The target was sporulation protein YqfC from Eubacteriales: MFDVKISDILKRAGEDFCPSKVSLAGNRVALVEGQKGILSFSDVSVKFKMPDGTLEVSGEKLVIEEISKTAAIVSGKISGVFYER

The starting design was an 89-residue minibinder: MPKRYRVTLSSPDETHSAEFTENDDTVILRDNDGNVLVFAFAYEDYAQVVLRDPETGKIVFANLPEGSHEEVTRIINGVEYTVRVERLN

Predicted complex (target, then binder):
Amino acid sequence: MFDVKISDILKRAGEDFCPSKVSLAGNRVALVEGQKGILSFSDVSVKFKMPDGTLEVSGEKLVIEEISKTAAIVSGKISGVFYER
Amino acid sequence: MPKRYRVTLSSPDETHSAEFTENDDTVILRDNDGNVLVFAFAYEDYAQVVLRDPETGKIVFANLPEGSHEEVTRIINGVEYTVRVERLN
Repeated sequence: MFDVKISDILKRAGEDFCPSKVSLAGNRVALVEGQKGILSFSDVSVKFKMPDGTLEVSGEKLVIEEISKTAAIVSGKISGVFYER
Repeated sequence: MPKRYRVTLSSPDETHSAEFTENDDTVILRDNDGNVLVFAFAYEDYAQVVLRDPETGKIVFANLPEGSHEEVTRIINGVEYTVRVERLN
């Protein structure tokens, strides 16, 4: 049984890190927060560098609608979201 | 000593530039009509520059971390734009 409190993890993430988060609106829009850059993009796959891995949004007719230093909006027909360490 | 970059957006009629480091937020470059064409930002070891087509709203170019492109030229709505990123230090 580990000794780590969830509240301490969440507090540290909020204070010290930009937490990674993917929010989906149905299968049409993904909001990606905490990204550290675009690694590749096409109409079937968008990959982002993340603090501790790689995030892929896969699908069809994918478009990066918005991009900033820490966030991105991807739209299209989303078939999957994969996080790989 | 953060790495410092300059992004430049140019066409036959206009040139815009800005400097940034990993400590800055997103840099935005616009044409003279106010259309957003470029997003730029830096992380610890590289800078990413993104070119947007203002008529469609689509991203048409992003330099990739494994790529070697520091300059790109695209024709957008009949105008030839060049976007360049360079490291200053």

The site ran along two stretches of the target, Lys36 to Phe41 and Val63 to Lys69, mixing hydrophobic side chains with accessible backbone. The binder met it with its fourth, fifth and sixth strands and nearby loops. All structures and binding effects described here were computed, and none was measured in the laboratory.

Round 1 put methionine in place of the binder's Phe41, on the fourth strand, and was predicted to strengthen binding. The phenylalanine had lain against target Ile67, Ser68 and Lys69, whereas the methionine kept only the last two. Elsewhere, binder Arg52 gained a salt bridge to target Glu65 and a hydrogen bond to the Ile64 backbone, while binder Tyr43, Val50 and Ala62 each lost a contact. The flexible side chain may have let the sheet settle differently. This design became the parent.

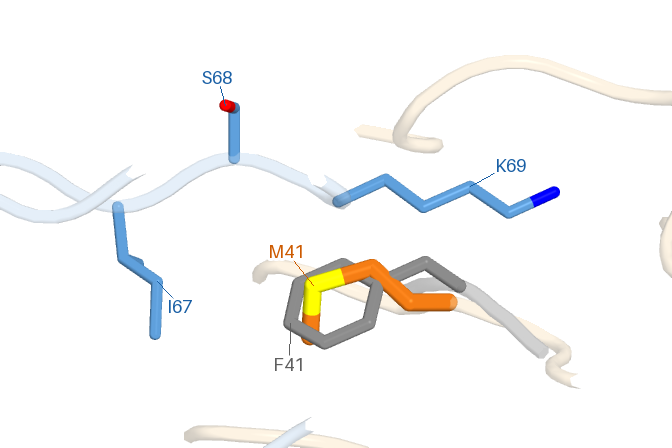
Methionine in place of binder Phe41 near target Ile67, Ser68 and Lys69, with the old side chain gray, the new one orange and the target's residues blue. In every panel, a dashed line is a polar contact in that particular model; a bond that most other predictions lack is treated as absent in the text.

In round 2, lysine in place of Tyr46, on the binder's fifth strand, was predicted to weaken binding severely. The tyrosine had hydrogen-bonded to the backbone of target Lys36, and the variant could not be docked with confidence. A flexible, positive side chain was probably a poor substitute for a rigid phenol beside a target lysine.

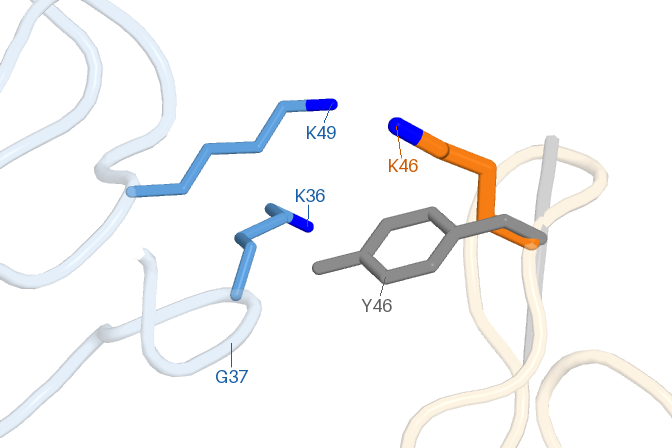
Lysine in place of binder Tyr46, overlaid on the parent's pose near target Lys36, Gly37 and Lys49.

Round 3 combined serine in place of Val50, isoleucine in place of Lys58, glutamine in place of Ile59 and tryptophan in place of Phe61, and was predicted to destabilize the complex greatly. No reliable arrangement emerged. Val50 had only grazed the target, but in the parent Lys58 paired with target Asp43, Ile59 covered target Ile38, Phe41 and Ile64, and Phe61 lay over target Ile38 to Ser40. Losing a charge pair and making a hydrophobic contact polar could both have mattered.

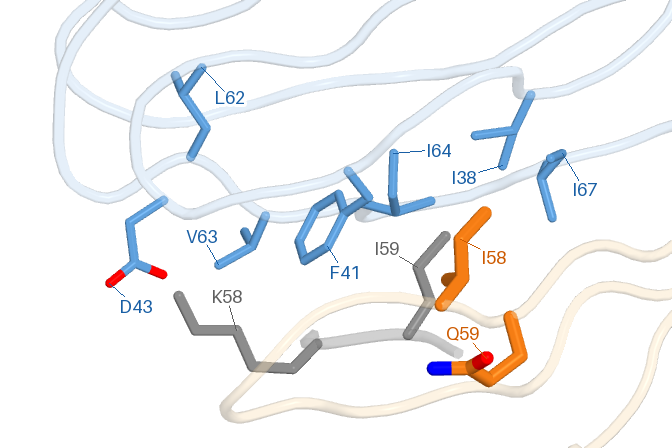
Isoleucine in place of binder Lys58 and glutamine in place of Ile59, overlaid on the parent's pose near target Phe41, Asp43 and Ile64.

Leucine in place of the binder's Tyr43, in round 4, was expected to hurt badly. From the fourth strand, the tyrosine had rested against target Lys36, Gly37 and Lys69 and hydrogen-bonded to the Lys69 backbone. With leucine the binding mode became uncertain, which implicated the ring, the hydroxyl or both.

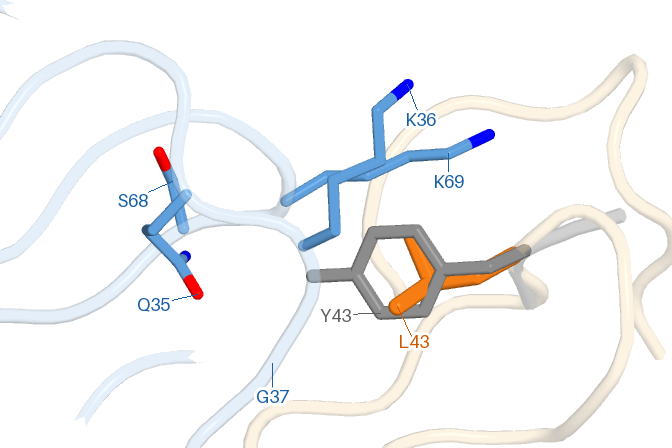
Leucine in place of binder Tyr43, overlaid on the parent's pose near target Lys36, Gly37 and Lys69.

Round 5 tried phenylalanine in place of the same Tyr43 and was predicted to leave binding about unchanged. The ring still met target Lys36, Gly37 and Lys69, although the hydrogen bond was gone, and binder Arg52 picked up packing against target Ile64. This suggested that the flat aromatic face, well suited to lying over glycine and lysine, mattered more than the hydroxyl. The parent kept its tyrosine.

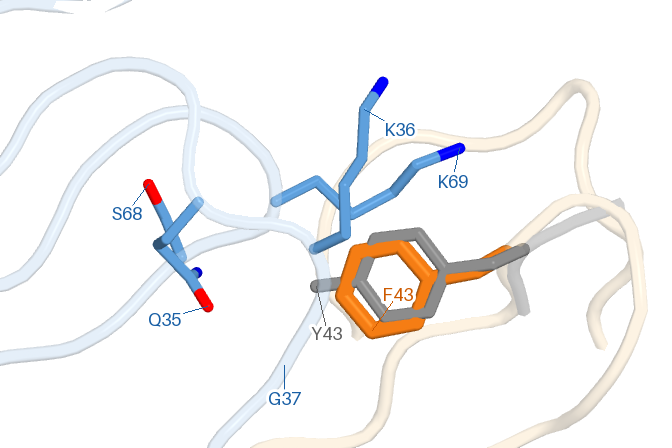
Phenylalanine in place of binder Tyr43, beside target Lys36, Gly37 and Lys69.

Round 6 introduced glutamate in place of Phe39, aspartate in place of Tyr43, arginine in place of Tyr46 and serine in place of Lys58, which together were predicted to impair binding heavily. The model found no dependable complex. Three binder rings, including the one against target Ile67, had become charged groups, and the partner for target Asp43 was gone, so no single cause stood out.

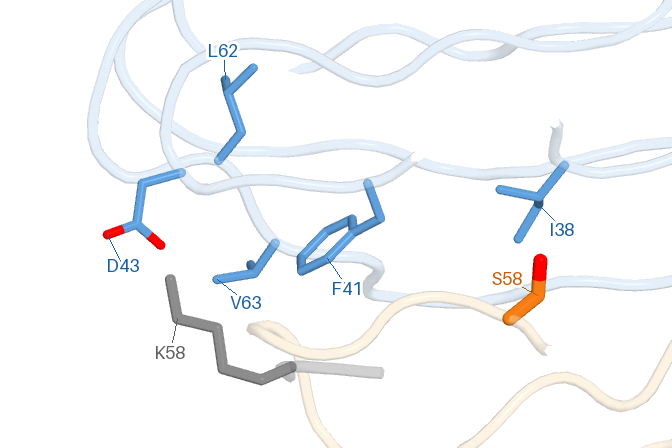
Serine in place of binder Lys58, overlaid on the parent's pose near target Phe41, Asp43 and Val63.

In round 7, methionine in place of Gln48, on the binder's fifth strand, was predicted to destabilize the complex sharply. The glutamine had touched target Gly37 and Ile38 and hydrogen-bonded to the Ile38 backbone. Methionine has similar reach but no amide, and the variant had no well-defined placement, so that polar link was probably important.

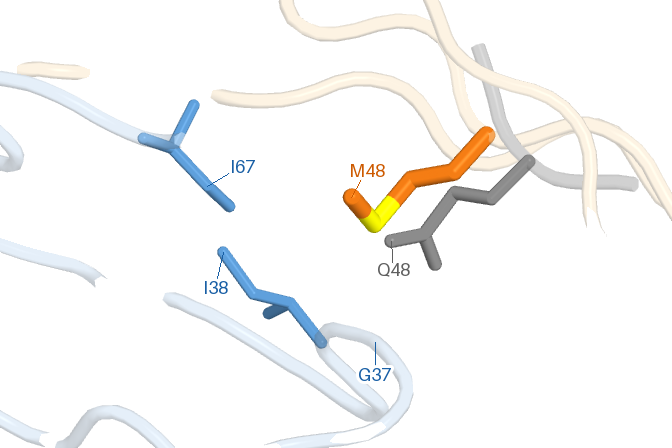
Methionine in place of binder Gln48, near target Gly37, Ile38 and Ile67.

Round 8, with isoleucine in place of Phe61 on the binder's sixth strand, was expected to make little difference. The ring had spanned target Ile38, Leu39 and Ser40. Isoleucine reached only Ile38, but binder Val50 regained its contact with target Ile67, perhaps in compensation. The mutation was not carried forward.

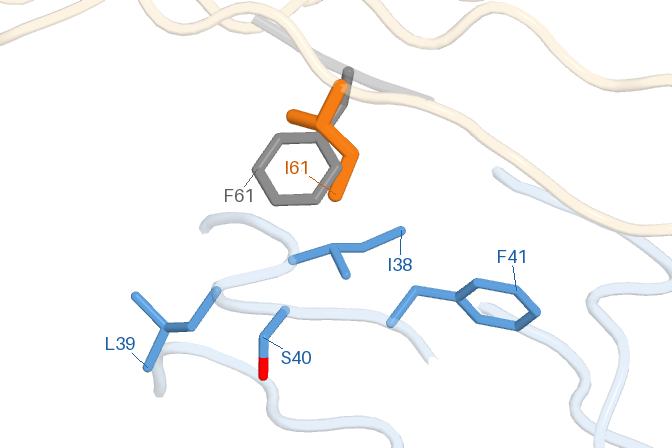
Isoleucine in place of binder Phe61, beside target Ile38, Leu39 and Ser40.

Round 9 brought methionine in place of Phe39, arginine in place of Met41, tryptophan in place of Lys58 and isoleucine in place of Phe61, and was predicted to weaken binding greatly. The binder's position could no longer be assigned. Since isoleucine had been tolerated alone, suspicion fell on the others, which altered the contact with target Ile67, set a positive charge near target Lys69 and removed the salt bridge to target Asp43.

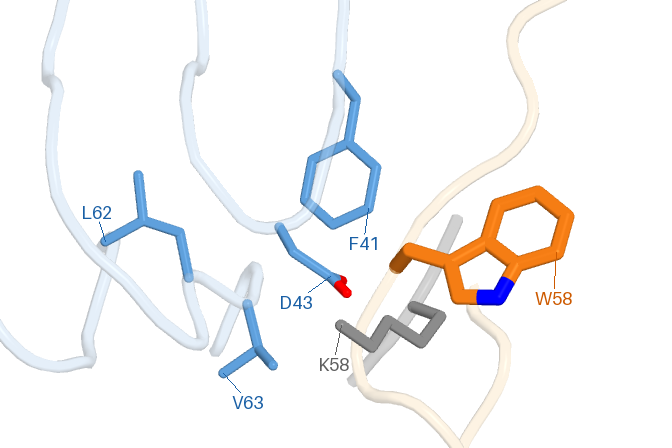
Tryptophan in place of binder Lys58, overlaid on the parent's pose near target Phe41, Asp43 and Val63.

For round 10, leucine in place of Phe39, tryptophan in place of Gln48, alanine in place of Val50 and asparagine in place of Arg52 were together expected to hurt severely. No trustworthy docking resulted. Losing Gln48 might have sufficed, given round 7, but asparagine also lacked the charge with which Arg52 had engaged target Glu65.

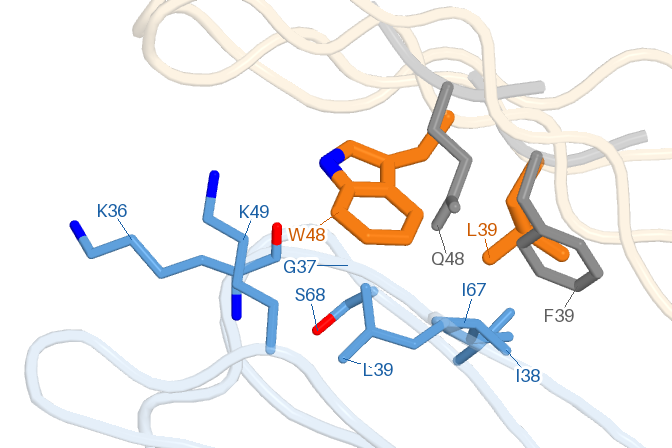
Tryptophan in place of binder Gln48 and leucine in place of Phe39, overlaid on the parent's pose near target Gly37, Ile38 and Ile67.

Round 11 had asparagine in place of Glu22, glutamate in place of Asp24, lysine in place of Tyr46 and valine in place of Phe61. It was predicted to impair binding sharply, and the geometry of the complex was unresolved. Binder loop residues 22 and 24 had held target Lys69 through their backbones, which need not depend on the side chain. The lysine, already damaging alone, was the likeliest cause.

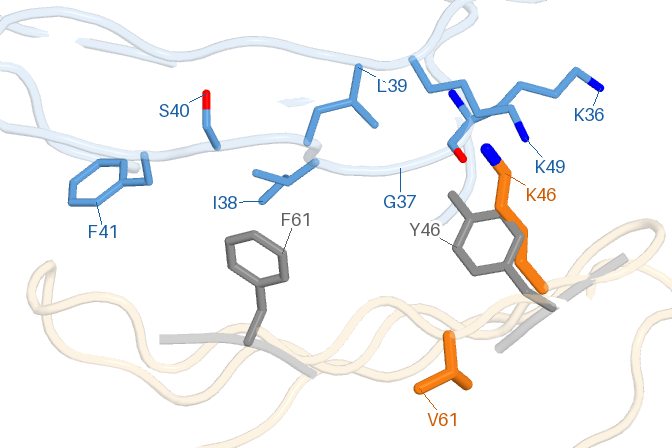
Valine in place of binder Phe61 and lysine in place of Tyr46, overlaid on the parent's pose near target Lys36, Ile38 and Leu39.

In round 12, tryptophan in place of Phe39, glutamine in place of Tyr43, leucine in place of Tyr46 and glutamate in place of Gln48 were predicted to destabilize the complex profoundly. No convincing interface was modelled. All three binder side chains facing target Lys36 to Ile38 had changed, and glutamate, although shaped like glutamine, cannot ordinarily donate a hydrogen bond.

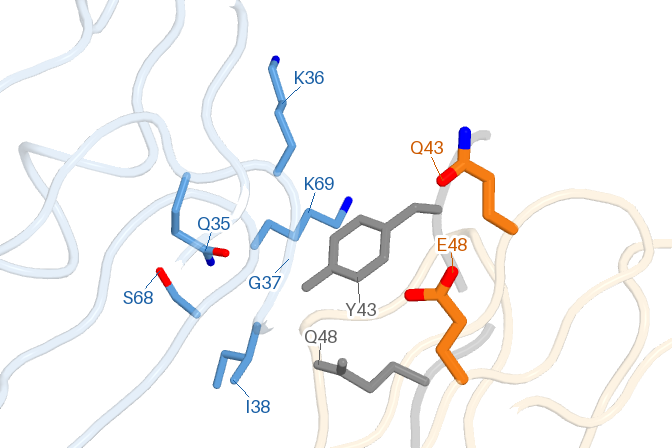
Glutamine in place of binder Tyr43 and glutamate in place of Gln48, near target Lys36, Gly37, Ile38 and Lys69.

Round 13 used leucine in place of Phe39, phenylalanine in place of Tyr43, serine in place of Arg52 and alanine in place of Lys58, and was expected to hurt considerably. The docking was unreliable. Phenylalanine at 43 had been neutral alone, so the more plausible causes were the lost salt bridges to target Glu65 and Asp43, or the smaller side chain facing target Ile67.

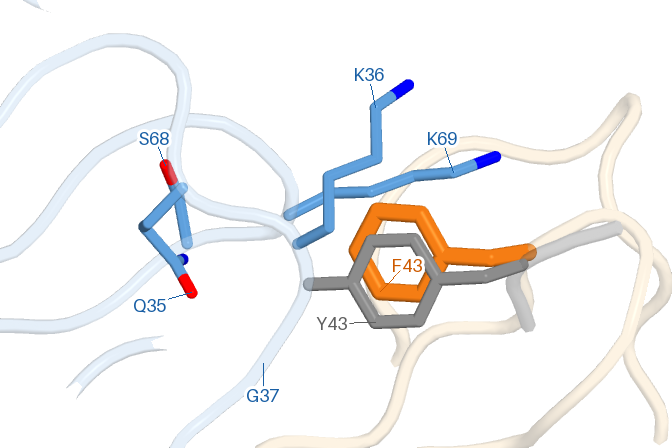
Phenylalanine in place of binder Tyr43, overlaid on the parent's pose near target Lys36, Gly37 and Lys69.

Round 14 combined serine in place of Thr26, tyrosine in place of Phe39, tryptophan in place of Met41 and arginine in place of Lys58, and was predicted to weaken binding drastically. The binder found no clear seat. Thr26 and Met41 had both bordered target Ser68 and Lys69, where tryptophan may have been too bulky. The other substitutions were conservative, though none was tested alone.

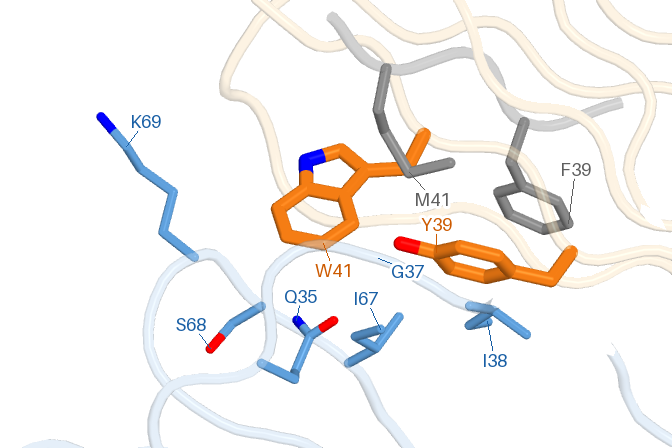
Tryptophan in place of binder Met41 and tyrosine in place of Phe39, near target Ile67, Ser68 and Lys69.

Glutamine in place of the binder's Tyr46, in round 15, was predicted to impair binding severely, leaving no credible model of the complex. Because a neutral side chain fared as poorly as lysine, charge alone could not explain round 2. Reaching the backbone of target Lys36 may have required the length and rigidity of tyrosine.

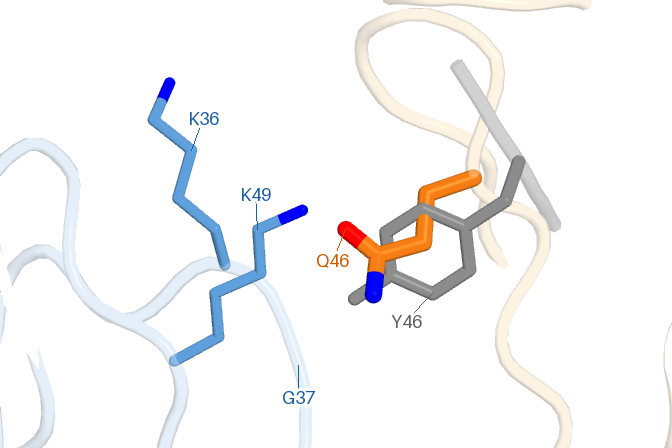
Glutamine in place of binder Tyr46, overlaid on the parent's pose near target Lys36, Gly37 and Lys49.

Round 16 put leucine in place of Glu22, arginine in place of Asp31, tyrosine in place of Phe39 and valine in place of Ile59, and was predicted to stabilize the complex. Tyr39 kept its hold on target Ile67 and added packing and a hydrogen bond to target Glu66. Val59 still met target Phe41 and Ile64 but gave up Ile38, which binder Val50 now covered. Leu22 preserved the backbone bond to target Lys69, and loop position 31 made no lasting contact before or after. The new hydroxyl was an attractive explanation, but it was never isolated and had also been present in round 14. This design became the parent.

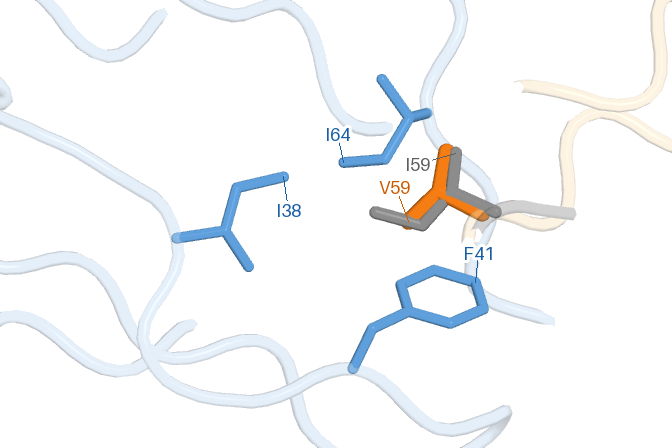
Valine in place of binder Ile59, beside target Ile38, Phe41 and Ile64.

In round 17, lysine in place of the binder's Tyr43 was predicted to weaken binding greatly. It still touched target Lys36 and hydrogen-bonded to the Lys69 backbone, but no longer packed against Gly37 or Lys69. Binder Tyr39 also lost target Glu66, and binder Ala42 lost its backbone bond to Lys69. As with leucine, the missing ring seemed to matter, perhaps compounded here by repulsion from the target's lysines.

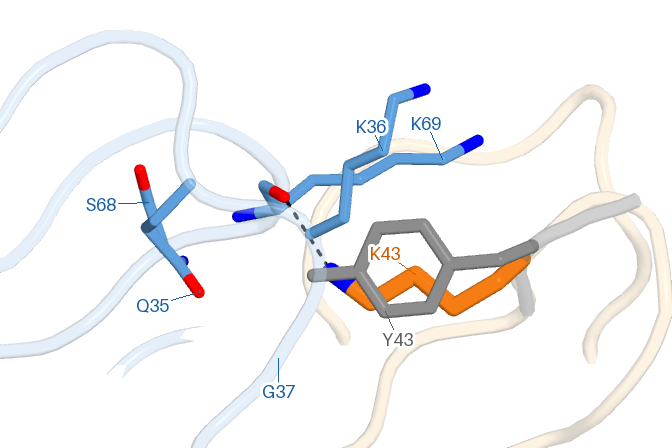
Lysine in place of binder Tyr43, beside target Lys36, Gly37 and Lys69.

The best design was that of round 16, which carried Leu22, Arg31, Tyr39, Met41 and Val59. It had a confidently modelled interface and was predicted to strengthen binding greatly relative to the start: MPKRYRVTLSSPDETHSAEFTLNDDTVILRRNDGNVLVYAMAYEDYAQVVLRDPETGKVVFANLPEGSHEEVTRIINGVEYTVRVERLN

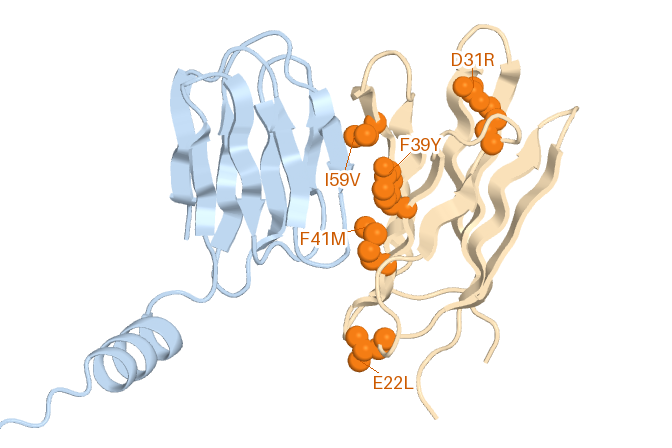
The whole final complex, with the target pale blue, the binder pale orange and the side chains that differ from the start as orange spheres.

For this target, the predictions favored an aromatic ring at binder position 43, over target Lys36, Gly37 and Lys69, along with Tyr46 and Gln48 to hydrogen-bond to the target backbone at Lys36 and Ile38. They preferred methionine to phenylalanine at binder position 41 and accepted either phenylalanine or isoleucine at 61. With less direct evidence, they favored binder Tyr39 against target Glu66 and Ile67, a branched hydrophobic residue at 59 against target Phe41 and Ile64, and binder Arg52 and Lys58 opposite target Glu65 and Asp43. The clearest things to avoid were leucine or lysine at binder position 43, lysine or glutamine at 46, and methionine at 48.